# A minibinder against the strands and loops of an Arcicella response regulator

A tyrosine sat in a loop of our target, right beside an asparagine, pairing a broad aromatic ring with a small polar neighbor. The protein it belonged to was a LytR/AlgR family response regulator transcription factor from Arcicella.

Here was the target: MKNQKDSEREIVNVGVDKIEVSDIVMLQATINYTIIYMNNGKQYLSAKTIKSYETLCKKESFLRIHRSYIINSEYLTDYSFVNSYVILSNTMKASISRRCRNQFKMYYVQRKKRMATQK

And here was the starting minibinder, 85 residues long: SLDEFAERIKRELKRLAPGARVVSESDEDDYEFYVKYSESSSSSSSSSSSAGGARPIRIVIVFPRDGPPSFEDLIEQVREMLRNQ

Every structure and binding outcome I describe came from prediction, and none was measured. Each variant made one substitution in the current lead, the best design up to that point.

## A binder loop and the second strand

In the P68D variant, the binder's predicted hold on the target was weaker. A rigid loop proline had become a charged aspartate, but neither version could be placed reliably on the target, so contacts offered no explanation. The starting design stayed.

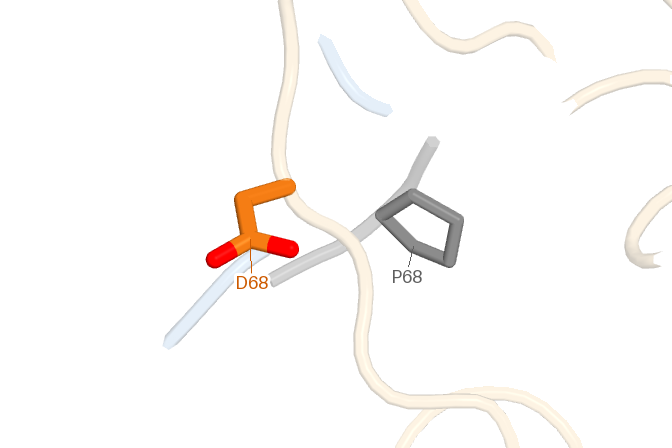
P68D, with the old binder laid onto the new pose, the old side chain gray and the new one orange; target residues, blue in the close-ups, were too distant to draw here. Throughout, dashed lines are the polar contacts of just the one model drawn; the discussion ignores those that don't recur across predictions.

E32S, in the binder's second strand, was a probable improvement, and a large one. The binder now took up a definite pose, with its serine grazing target G15 and V16. Perhaps the long, charged glutamate had not fitted so near that stretch of backbone. This variant became the current lead.

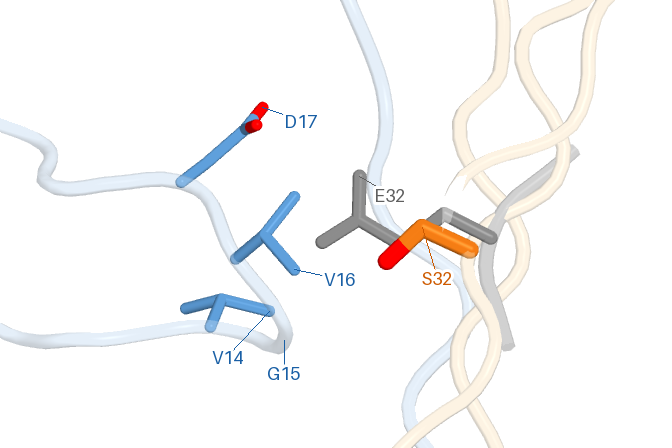
E32S, with target V14, G15, V16 and D17.

For predicted binding, S32G was very harmful. The serine's light touch on target G15 and V16 gave way to no lasting contact. Glycine has no hydroxyl and tends to loosen strands, so small size alone was apparently not enough. Serine stayed.

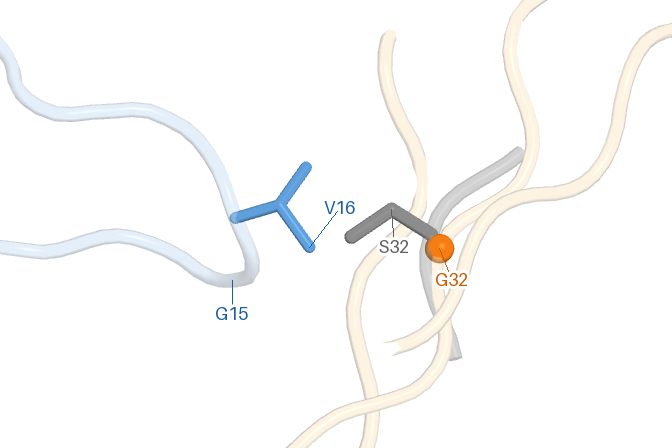
S32G, beside target G15 and V16.

## The second helix and the second strand

Modelled binding strength for the D73R variant seemed level with the current lead. On the binder's second helix, aspartate had hydrogen bonded to target N32 and rested against Y33. Arginine kept the bond and leaned on target I31 instead. Reversing the charge evidently mattered little, and the substitution was not kept.

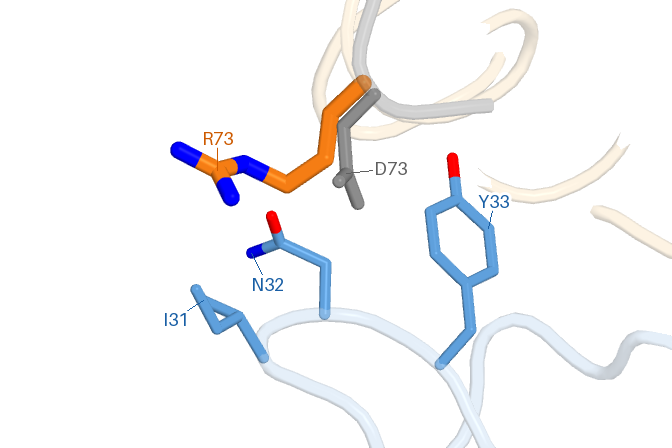
D73R, with target I31, N32 and Y33.

Carrying D30I, the binder was predicted to bind worse than the current lead. Both side chains lay against target G15 from the second strand, but elsewhere the backbone of binder S70 lost its hydrogen bond to target Y33. The hydrophobic residue gained no new partner and may have shifted the pose. Aspartate remained.

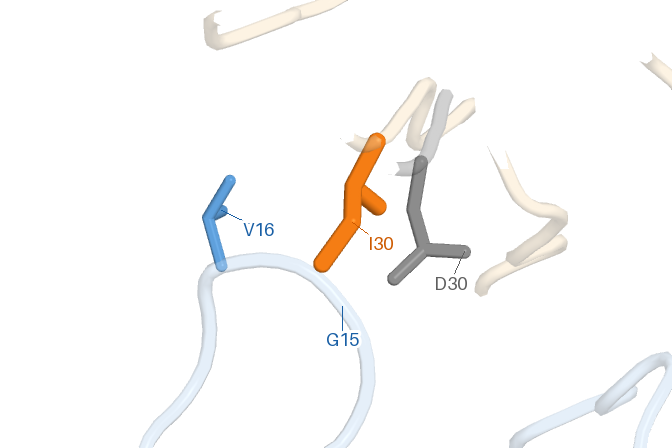
D30I, near target G15 and V16.

With D73N in place, computed binding stayed about level. The neutral amide only brushed target I31, N32 and Y33, giving up aspartate's hydrogen bond to N32 and its packing against Y33. That suggested those contacts had been worth little as aspartate made them. The current lead was unchanged.

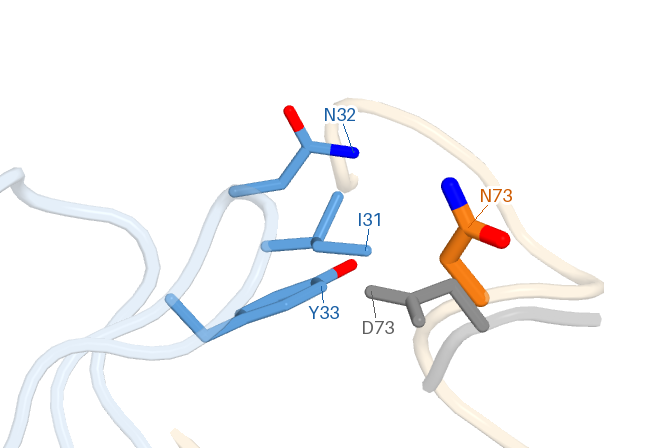
D73N, alongside target I31, N32 and Y33.

In the D73E variant, the binder's expected hold was stronger. Aspartate had reached only target N32 and Y33. Glutamate hydrogen bonded to target T30 and N32 and to the backbone of I31 and N32, while nestling against I31, N32 and Y33. One extra methylene probably let the carboxylate reach properly into the loop. Although binder M81 lost contact with target I35, this became the current lead.

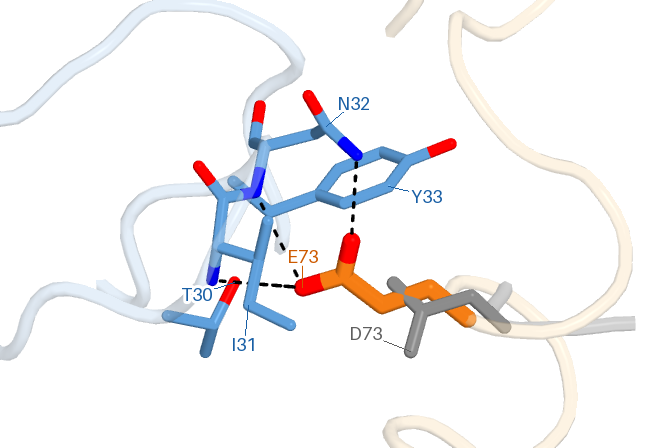
D73E, with target T30, I31, N32 and Y33.

D30E was, by prediction, a probable wash. The same lengthening, this time on the second strand, exchanged packing against target G15 for a hydrogen bond to its backbone. The trade appeared even, and aspartate was kept.

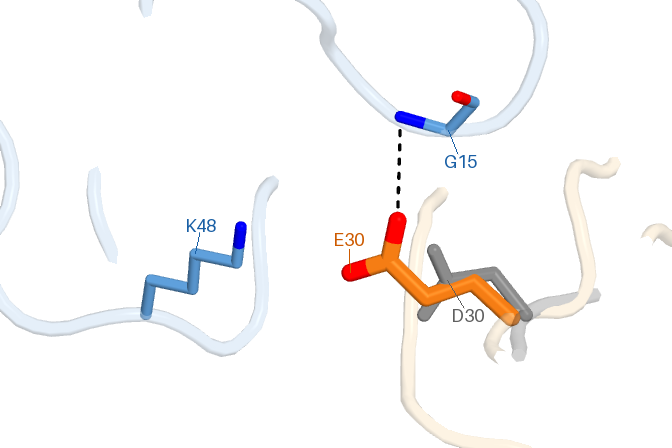
D30E, with target G15 and K48.

For modelled binding, M81V was harmful. From the second helix, methionine had spanned target Q43 and L45, whereas valine reached only Q43. Valine is shorter and its branching suits helices poorly, and either could have contributed. Methionine stayed.

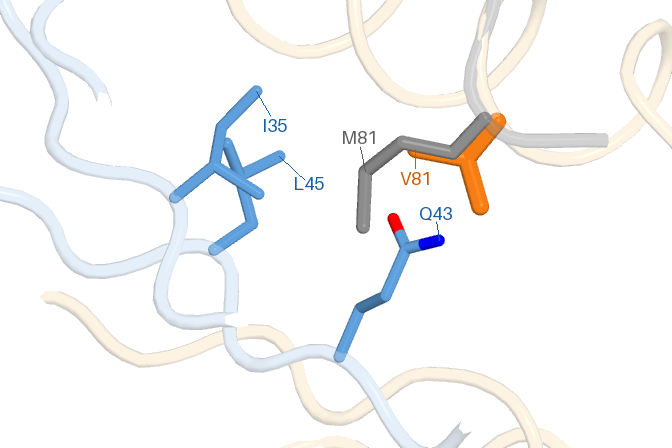
M81V, near target I35, Q43 and L45.

## The first strand, the second helix and its preceding loop

Predicted binding strength for the D27N variant seemed higher than for the current lead. In the binder's first strand, asparagine preserved the contact with target V16 and added a hydrogen bond to the backbone of G15. Binder S32 also gained a bond to the backbone of target V16. An amide can donate hydrogen bonds where a carboxylate cannot, which may have helped settle this region. D27N was carried forward.

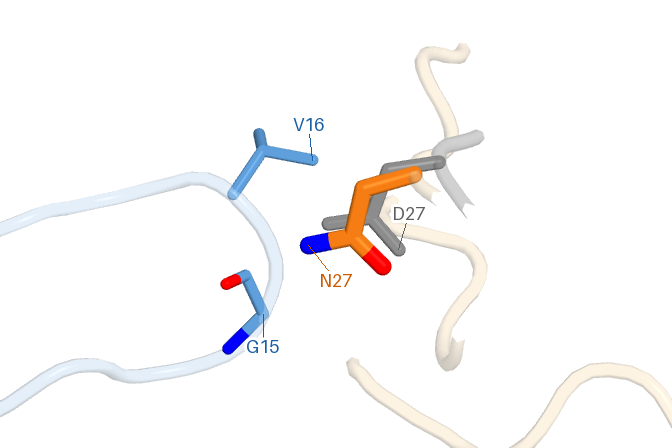
D27N, beside target G15 and V16.

Carrying N27M, the binder was expected to bind far worse than the current lead. Methionine still met target V16, but the bond to G15 disappeared. Binder E25 also lost its packing against target V16, and binder S32 its bond to that residue's backbone. A longer, nonpolar side chain seemed to disturb its neighbors, and asparagine remained.

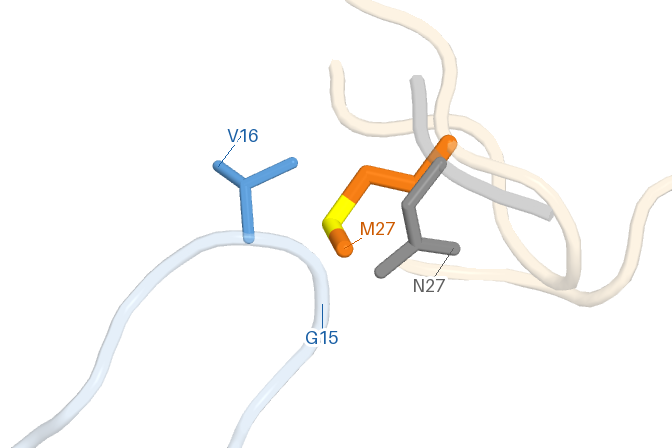
N27M, with target G15 and V16.

With M81I in place, predicted binding stayed roughly level. Isoleucine merely skimmed target Q43, where methionine had pressed against Q43 and L45. That complicated the valine result: isoleucine is also branched and also lost L45, so the contacts did not explain why only valine suffered. Methionine was retained.

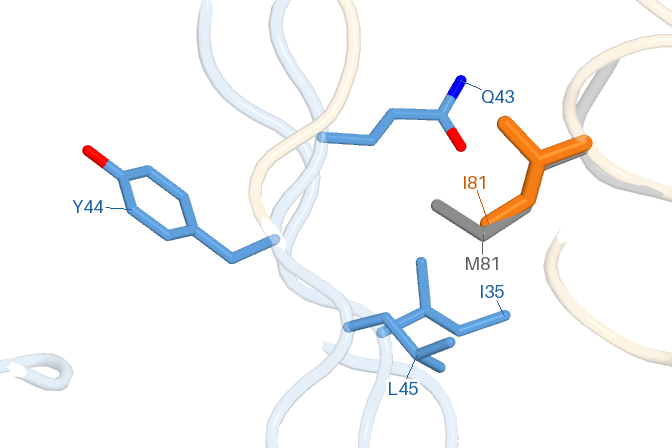
M81I, with target I35, Q43, Y44 and L45.

In the S70D variant, the computed hold was essentially unchanged. This binder loop position hydrogen bonded to target Y33 through its own backbone both before and after, which probably made the side chain secondary. Serine stayed.

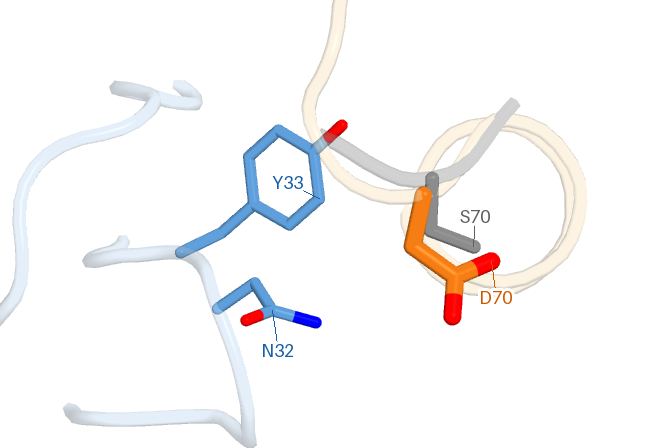
S70D, near target N32 and Y33.

## The third strand and the loop beyond it

V60P was a probable impairment, and a severe one. In the binder's third strand, valine had paired backbone to backbone with target Q43 and L45 while lying against K42 and Y44. With proline, no reliable pose remained. Proline lacks a backbone amide hydrogen and distorts strands, so it likely broke the pairing. Valine was kept.

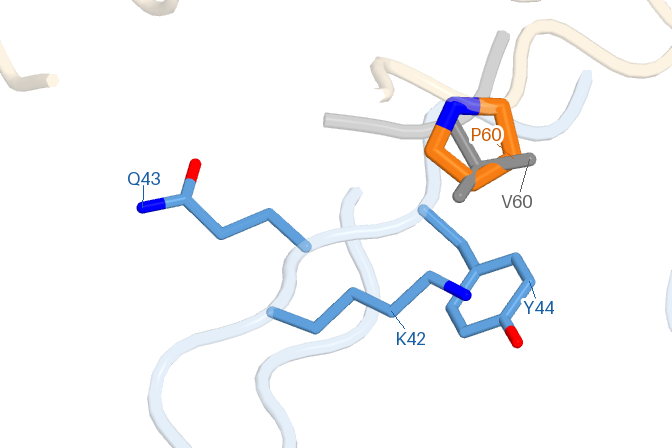
V60P, with target K42, Q43 and Y44.

For predicted binding, G67K was beneficial. Neither residue at this loop position made lasting contact with the target, but other contacts moved. Binder S32 gained packing against target V16, binder V62 met target S46, and the backbone of binder L74 bonded to target Y33. Meanwhile, binder N27 let go of target G15 and V16, and binder P69 left target N32. Replacing a flexible glycine may have helped indirectly, by restricting the loop. This became the current lead.

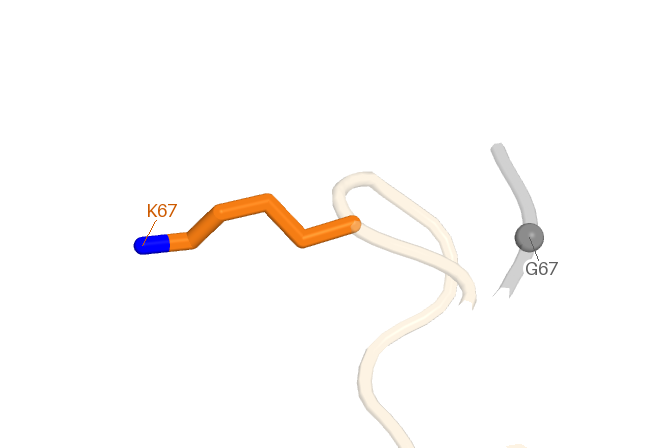
G67K, with the old binder laid onto the new pose and no target residue near enough to draw.

Modelled binding strength for the V62I variant seemed lower than for the current lead. This third-strand position kept its backbone pairing with target L45 and A47 and its contacts with V14 and G15, but exchanged target S46 for Y44. Binder N27 regained target V16, while binder S32 lost both its bond and its packing there, and binder P69 lost target A47. The extra carbon may have crowded a snug site. Valine stayed.

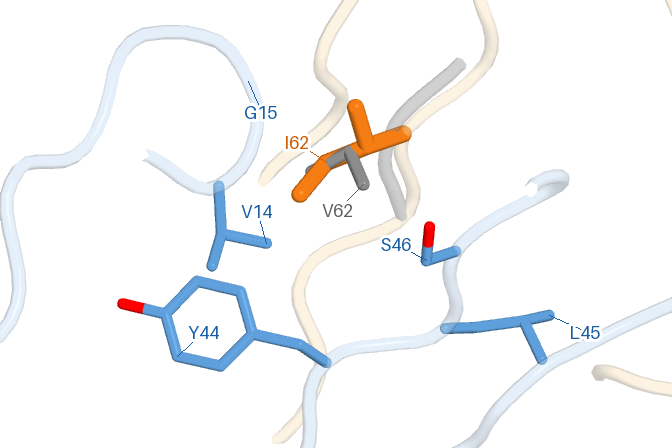
V62I, with target V14, G15, Y44, L45 and S46.

## The whole interface

The best design overall carried D27N, E32S, G67K and D73E. It was predicted to bind far better than the start, with a confidently modelled interface.

Its sequence was: SLDEFAERIKRELKRLAPGARVVSESNEDDYSFYVKYSESSSSSSSSSSSAGGARPIRIVIVFPRDKPPSFEELIEQVREMLRNQ

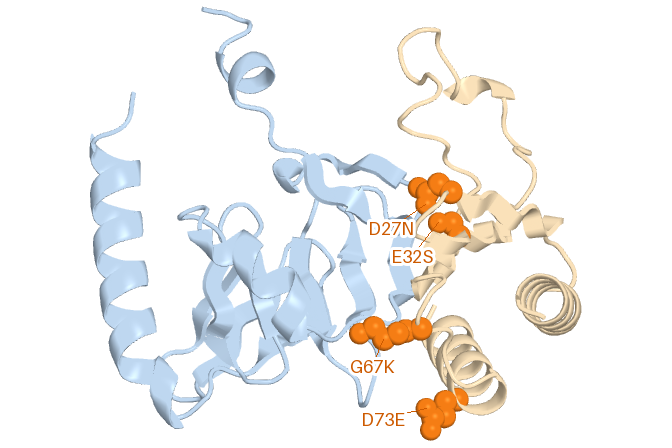
The final complex, with the target pale blue, the binder pale orange and the side chains that differ from the start as orange spheres.

So what did this target want? The predictions favored a binder strand whose R58, V60 and V62 paired with the backbone of target Q43, L45 and A47. Valine suited binder positions 60 and 62, while proline at the former and the bulkier isoleucine at the latter were choices to avoid.

Around target G15 and V16, they favored polar binder residues: serine at 32 over glutamate or glycine, either acid at 30 over isoleucine, and asparagine at 27 over aspartate or methionine, although that asparagine's direct contacts did not last.

At the target's tyrosine loop, they favored glutamate at binder position 73, which in the end retained only its bond to target N32, while binder P69 and L74 lay against target Y33. Further along the helix, binder M81 covered target I35, Q43 and L45, with isoleucine tolerated and valine disfavored. Finally, they preferred lysine to glycine at binder position 67, a loop site that made no steady contact with the target at all.